# A nanobody against an RsmB/NOP-type methyltransferase

The starting design is a 117-residue nanobody (VHH) that sits with all three CDRs against its target, a SAM-dependent methyltransferase RsmB/NOP-type domain-containing protein from unclassified Desulfobacteraceae. The target sequence may be just one domain of that protein. All structures here are computed, so every effect on binding is a prediction, not a measurement.

Target: MTGPRKAKLVELQKRTILRGYDLLKVKGTMVYATCTYHPLENEAVVDYLLKNREAELLPIETGPAGEPGLTQWQKEHYDRSLQKTVRFYPHRLDSVGFFMARIGKPG

Starting design: QVQLVESGGGLVQAGGSLRLSCAASGITDSIRLDAWYRQDPGKQRALVARINSGGFTRYDDSVKGRFTISRDNAKNTVHLQMNSLKPEDTAVYYCNAFDNRTPQDYWGQGTQVTVSS

Structure prediction before any mutation:
Amino acid sequence: MTGPRKAKLVELQKRTILRGYDLLKVKGTMVYATCTYHPLENEAVVDYLLKNREAELLPIETGPAGEPGLTQWQKEHYDRSLQKTVRFYPHRLDSVGFFMARIGKPG
Amino acid sequence: QVQLVESGGGLVQAGGSLRLSCAASGITDSIRLDAWYRQDPGKQRALVARINSGGFTRYDDSVKGRFTISRDNAKNTVHLQMNSLKPEDTAVYYCNAFDNRTPQDYWGQGTQVTVSS
Repeated sequence: MTGPRKAKLVELQKRTILRGYDLLKVKGTMVYATCTYHPLENEAVVDYLLKNREAELLPIETGPAGEPGLTQWQKEHYDRSLQKTVRFYPHRLDSVGFFMARIGKPG
Repeated sequence: QVQLVESGGGLVQAGGSLRLSCAASGITDSIRLDAWYRQDPGKQRALVARINSGGFTRYDDSVKGRFTISRDNAKNTVHLQMNSLKPEDTAVYYCNAFDNRTPQDYWGQGTQVTVSS
């Protein structure tokens, strides 16, 4: 996926994550997951949520299979809590998810 | 070289107030002051307050409504306004910064807060 099409997808992902969060009950949780590893579709979208809502990231227990999400990509600096998100690399997986974030609405 | 220096601690009577300040030097655009922790003797450091990249704050339940974290990115400072202090708030207070690049934490030397009854 390239330039203009990726920008449109990322804008949709941002709108979708906000809508999903707003529908959560207090103390509810949700998962944001994609089948890609590009930071613009993953950490950047979750960081956008964190900058626009009082959301928190919750730990995900994956054992040795997952790696922490990025807190920086190129010139973008993401919230430190993105270390609680998980990346799964395609060559190591029998699954469809490349990125997962567990998101809570605090009380 | 990143250095964090806390100030504003001291002895205060219960019910009083203190304002802690933390100044950072050697900060780059990947490093941000974002938290205060405290440590009781013989215990681990525990989070007191955090301010995230969007400006949202989180507090330990024991300090909610009494403490306020604030950050001035232009001056590379973070503050903790502590009101209605209790003897239980007696601890060494540390400011904390996070480096997005590495990633890793940086700590100050700590400032003692002692609340007498």

Numbering runs sequentially along each chain, not by an antibody scheme. The nanobody's D34, R50, N96, F98 and D105 gather around the target's helical R80. CDR3 also follows the target loop carrying T71, Q72 and H77, while CDR2 reaches target D79 and the stretch from N52 to E56.

Each round makes one edit to the nanobody and compares it with the baseline, the best design so far.

## The CDR2 and CDR3 contacts

Round 1 is F98→T, at a CDR3 ring that rests against target T71, R80 and Q83. It is predicted to destabilize the complex severely, and no reliable pose emerges. Threonine is probably too short to replace the broad surface that the ring offers these side chains.

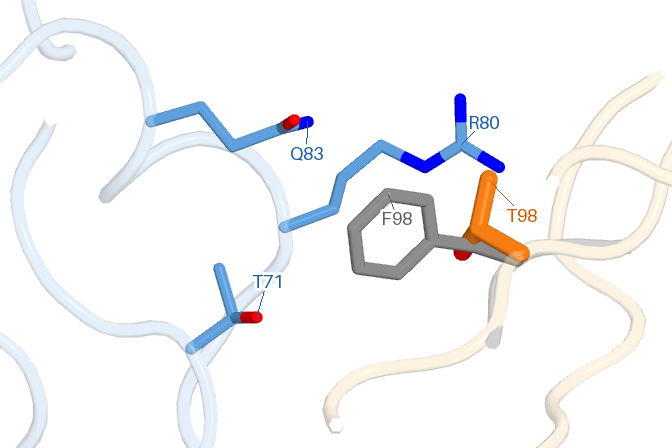
F98→T overlaid on the baseline pose near target T71, R80 and Q83, with the old side chain gray, the new one orange and target residues blue. Each close-up shows one of several predicted models, with close polar atoms joined by dashes; the discussion ignores those that don't recur across predictions.

Round 2 tries S53→Y in CDR2, where serine lies against target D79 and hydrogen-bonds to it through both backbone and side chain. The variant badly underperforms in silico and has no dependable placement. A long, rigid ring may not fit here without displacing the backbone.

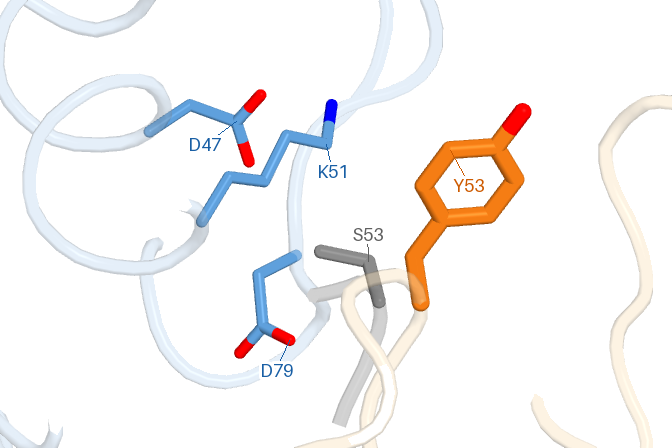
S53→Y overlaid on the baseline pose, with target D47, K51 and D79.

In round 3, R101→G removes a CDR3 side chain that leans on target Q72. This is expected to hurt greatly, leaving the binding mode uncertain. Glycine gives up the packing and adds backbone freedom, either of which could unsettle the loop.

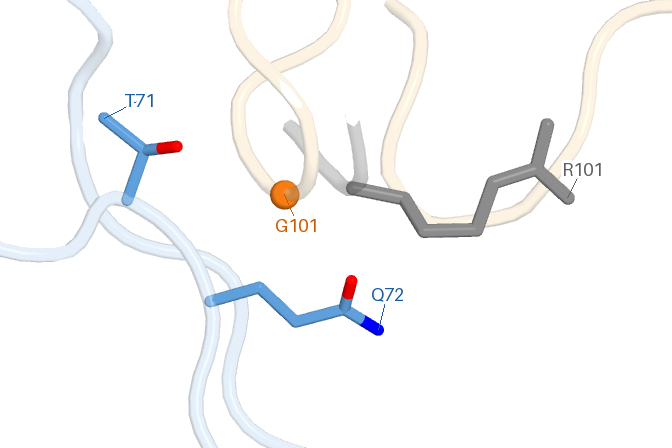
R101→G overlaid on the baseline pose, with target T71 and Q72.

Round 4 makes N100→S next door. The asparagine touches target H77 and hydrogen-bonds to the backbone of T71 and Y78, while its own backbone bonds to T71. The edit is predicted to be beneficial and enters the baseline. Serine keeps that main-chain bond, packs against T71 and hydrogen-bonds to H77. Its small hydroxyl seems to suit this loop better than the larger amide.

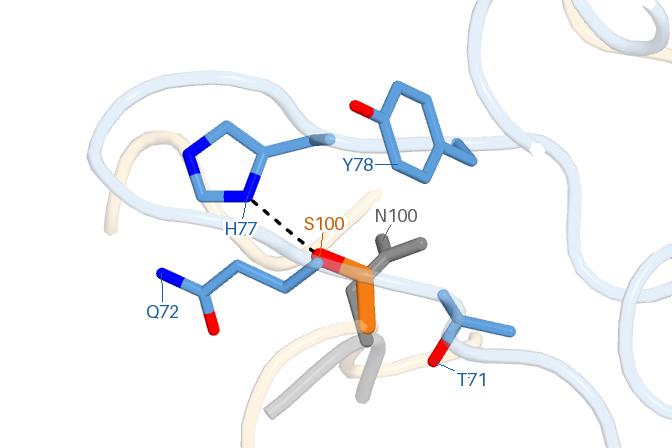
N100→S beside target T71, Q72, H77 and Y78.

Round 5 replaces that serine, with its bonds to target T71 and H77, through S100→L. The edit is predicted to be strongly deleterious, with no credible pose. Leucine's side chain cannot hydrogen-bond, and it likely crowds a polar niche.

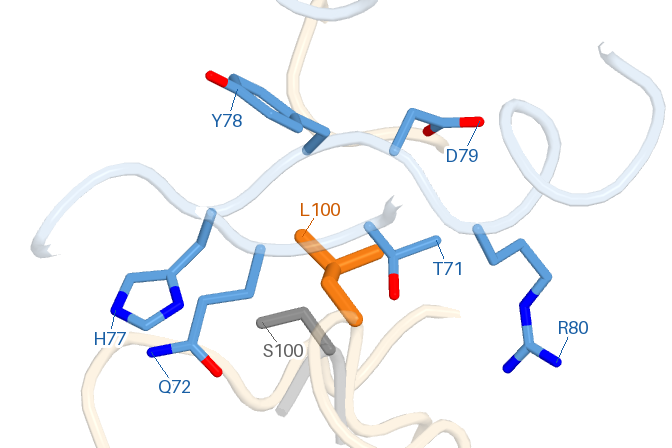
S100→L overlaid on the baseline pose, with target T71, Q72 and H77 through R80.

## Charged pairs at target E56 and R80

Round 6, R58→S, shortens a CDR2 arginine that packs against target E56 and forms a salt bridge with it. The change is predicted to be neutral, and the baseline keeps arginine. Serine makes no lasting contact with the target, so the bridge apparently adds little. Surface charge pairs often gain barely enough to repay their lost interactions with water.

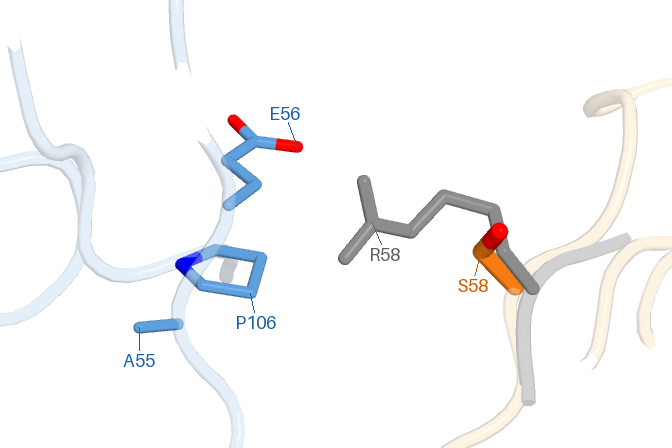
R58→S near target A55, E56 and P106.

Round 7 brings D34→Y to CDR1, where aspartate forms a salt bridge with target R80. It is expected to hurt a great deal, and the nanobody finds no convincing pose. The bridge may matter because R80 is closely surrounded and sits near the nanobody's own positive R50. Tyrosine also adds bulk, however, so lost charge and crowding cannot be separated.

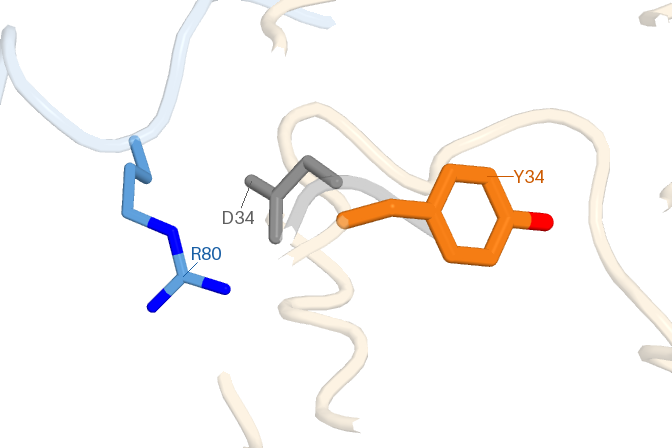
D34→Y overlaid on the baseline pose, with target R80.

## CDR2 along the target helix and loop

Round 8 tests S53→I. In the current baseline, this serine packs against target D79 and bonds to it through the backbone. Isoleucine is predicted to stabilize the complex and is carried forward alongside S100. It retains the backbone bond and extends the packing to target D47, K51 and Y78. Even charged residues have nonpolar carbons, and a compact branched side chain can plausibly cover them where tyrosine is too large.

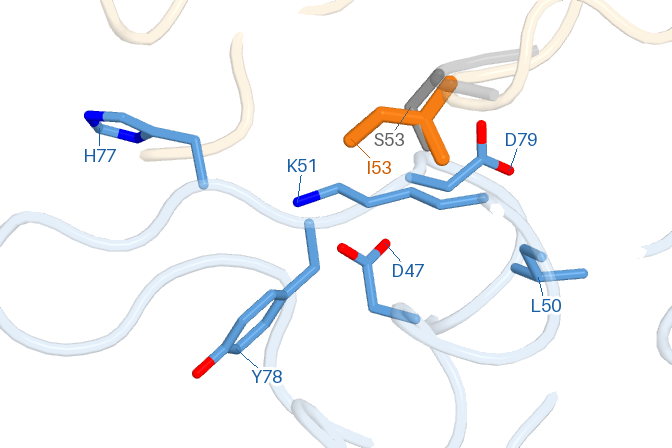
S53→I among target D47, L50, K51, H77, Y78 and D79.

Round 9 makes F56→N, at a ring lying across target N52, R53 and E54. The result is predicted to be highly deleterious, and the pose becomes unreliable. Although these target residues are polar, their backbone and side-chain carbons may favor a flat ring over a small amide.

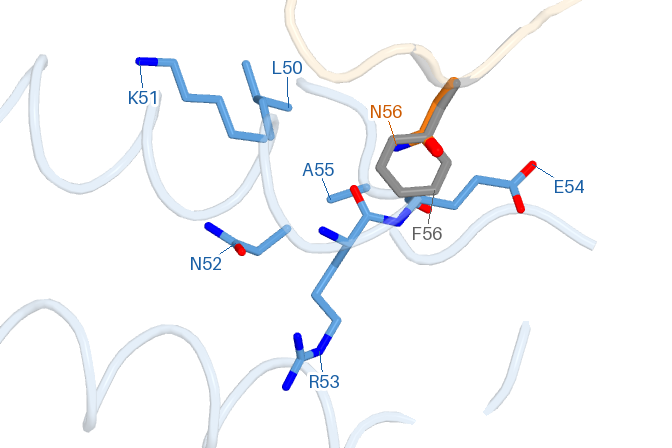
F56→N overlaid on the baseline pose, with target L50 through A55.

## CDR3 at the target's T71–H77 loop

In round 10, R101→T replaces the arginine resting on target Q72. The variant performs about equally in silico and is not adopted. Threonine still packs against Q72, which suggests that neither arginine's charge nor its reach is needed. Unlike glycine, it supplies a contact surface and restrains the backbone.

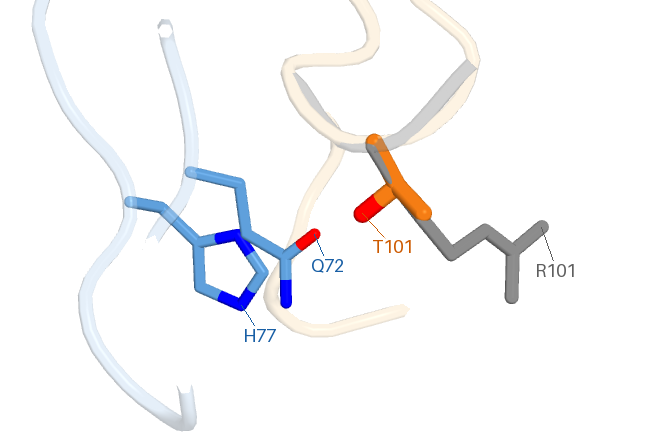
R101→T near target Q72 and H77.

Round 11 puts a ring in place of the same Q72-facing arginine with R101→Y. This is predicted to destabilize the complex sharply, and no trustworthy pose results. Arginine can bend and threonine is compact, whereas tyrosine may be too broad and stiff to settle beside the loop.

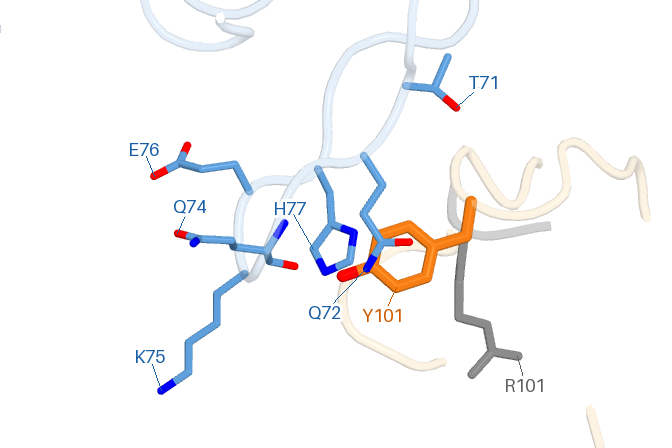
R101→Y overlaid on the baseline pose, with target T71, Q72 and Q74 through H77.

Round 12, S100→N, restores the original residue now that I53 is present. The serine it replaces packs against and hydrogen-bonds to target T71 and H77. The variant underperforms in silico, so serine stays. Asparagine regains its bonds to the backbone of target T71 and Y78, and nanobody R101 gains a backbone bond to Q72. However, the hydrogen bond to H77 disappears, as does packing between nanobody S30 and H77. Together with round 4, this suggests that the fit around H77 matters more than added hydrogen bonds elsewhere.

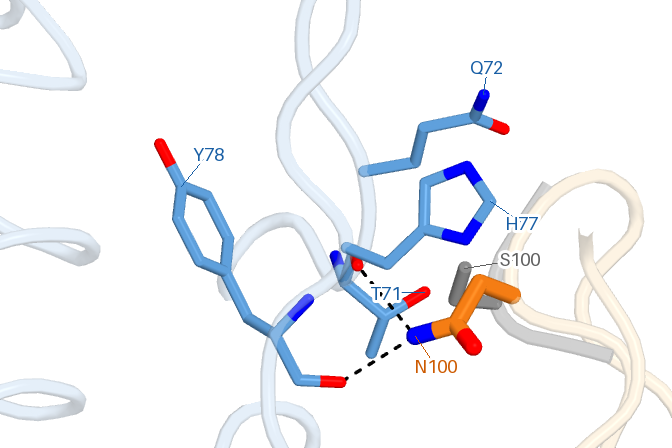
S100→N beside target T71, Q72, H77 and Y78.

## CDR2 at the end of the target helix

Round 13 introduces G54→Q where glycine only grazes target L50 and K51. A large destabilization is predicted, with no well-defined pose. Such light contact does not explain the effect. There may be no room for a side chain, or the CDR2 turn may need backbone angles that favor glycine.

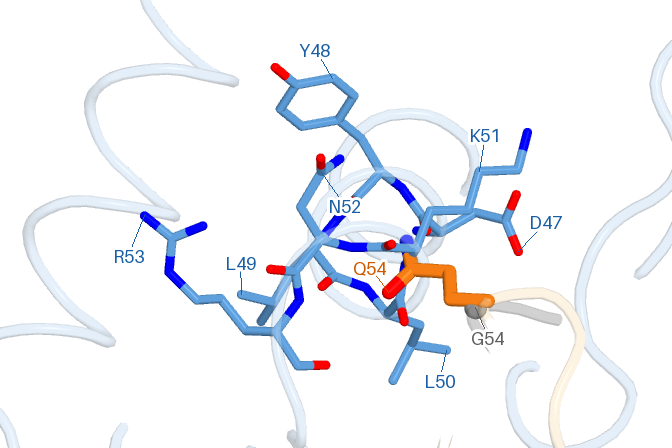
G54→Q overlaid on the baseline pose, with target D47 through R53.

Round 14 tries F56→Q on the ring covering target N52, R53 and E54. This edit is expected to hurt severely, and the model cannot place the nanobody with confidence. Glutamine's extra length over asparagine offers no rescue, pointing to the loss of the ring's broad, nonpolar face as the likely cause.

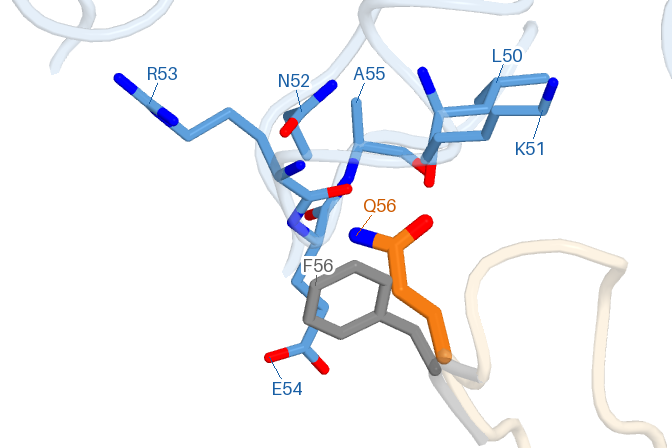
F56→Q overlaid on the baseline pose, with target L50 through A55.

## Around target R80, D79 and H77

Round 15 is N96→Q, lengthening a CDR3 amide that hydrogen-bonds to target R80. The variant outperforms the baseline in silico, and Q96 joins I53 and S100. Glutamine makes the same kind of bond to R80, so the contacts alone do not explain the gain. The extra methylene may allow a more relaxed geometry.

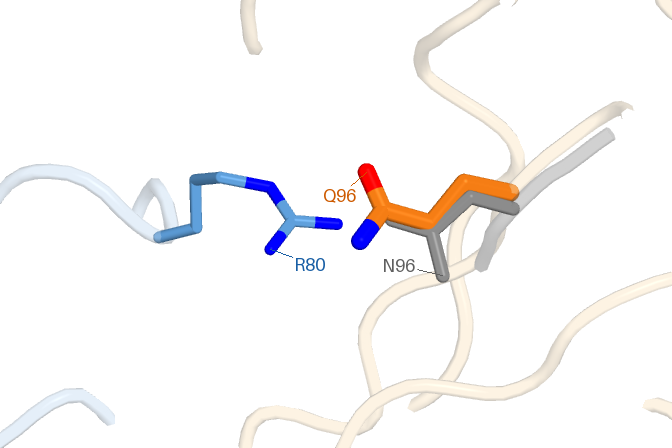
N96→Q beside target R80.

Round 16 exchanges isomers with I53→L. Isoleucine packs against target D47, K51, Y78 and D79, with a backbone bond to D79. The swap is predicted to be deleterious, and isoleucine remains. Leucine keeps these contacts except the one with D47. Elsewhere, nanobody N52 gains a hydrogen bond to the backbone of target L50, but nanobody S30 and R58 lose their packing on target H77 and P106, respectively. Moving the branch one carbon outward seems to shift how the nanobody sits.

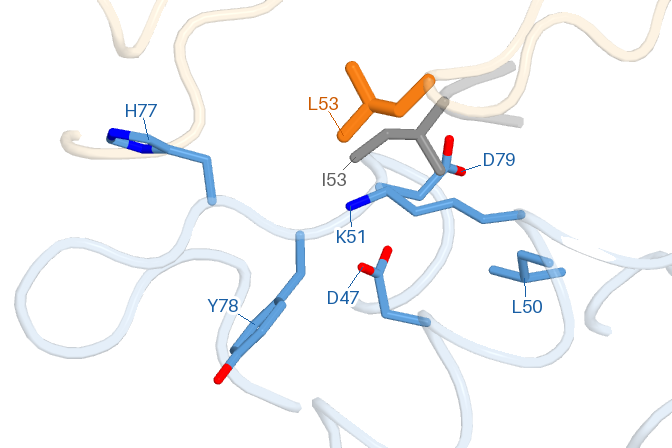
I53→L among target D47, L50, K51, H77, Y78 and D79.

Round 17 makes S30→D in CDR1, where serine rests against target H77. The variant underperforms by a wide margin in silico, with no reliable pose. Aspartate can pair with histidine, but here it may be too large or too costly to strip of water. It also adds negative charge right beside the nanobody's D29.

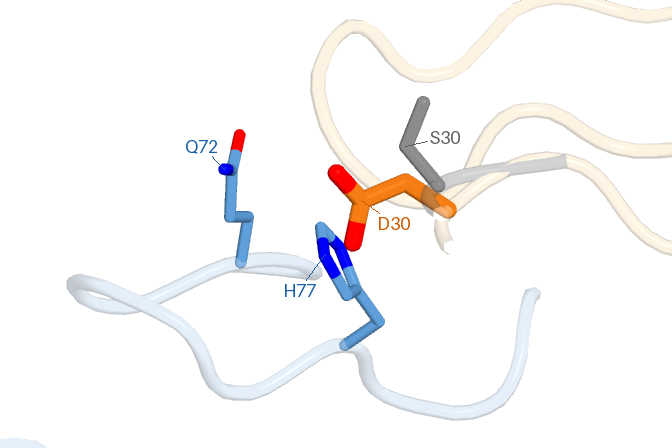
S30→D overlaid on the baseline pose, with target Q72 and H77.

## What the target wants from a binder

The best design overall carries S53→I/N96→Q/N100→S. It far outperforms the starting design in silico, and its interface is modeled with confidence.

Final design: QVQLVESGGGLVQAGGSLRLSCAASGITDSIRLDAWYRQDPGKQRALVARINIGGFTRYDDSVKGRFTISRDNAKNTVHLQMNSLKPEDTAVYYCQAFDSRTPQDYWGQGTQVTVSS

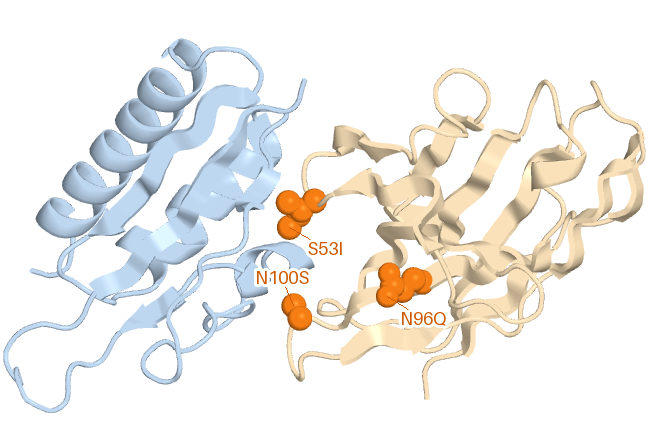
The whole final complex, with the target pale blue, the nanobody pale orange and side chains that differ from the start shown as orange spheres.

Around target R80, the predictions favor an aromatic ring at nanobody position 98, aspartate at 34 and glutamine over asparagine at 96. Nanobody R50 and D105 also contact R80, but their importance is untested.

In CDR2, they favor isoleucine at 53, reaching from target D47 and K51 to Y78 and D79, followed by glycine at 54. Position 56 is best left as phenylalanine, lying over target N52 through E54. The salt bridge from nanobody R58 to target E56 appears dispensable.

Beside target H77, the predictions favor small, uncharged polar side chains, with serine at both 30 and 100. Position 101 accepts either arginine or threonine against target Q72.

They argue against shrinking the rings at 56 and 98, placing tyrosine at 34, 53 or 101, or putting glycine at 101. Glutamine at 54, leucine at 100 and aspartate at 30 are also best avoided. Across this largely polar surface, the predictions reward side chains whose size and shape closely match the site.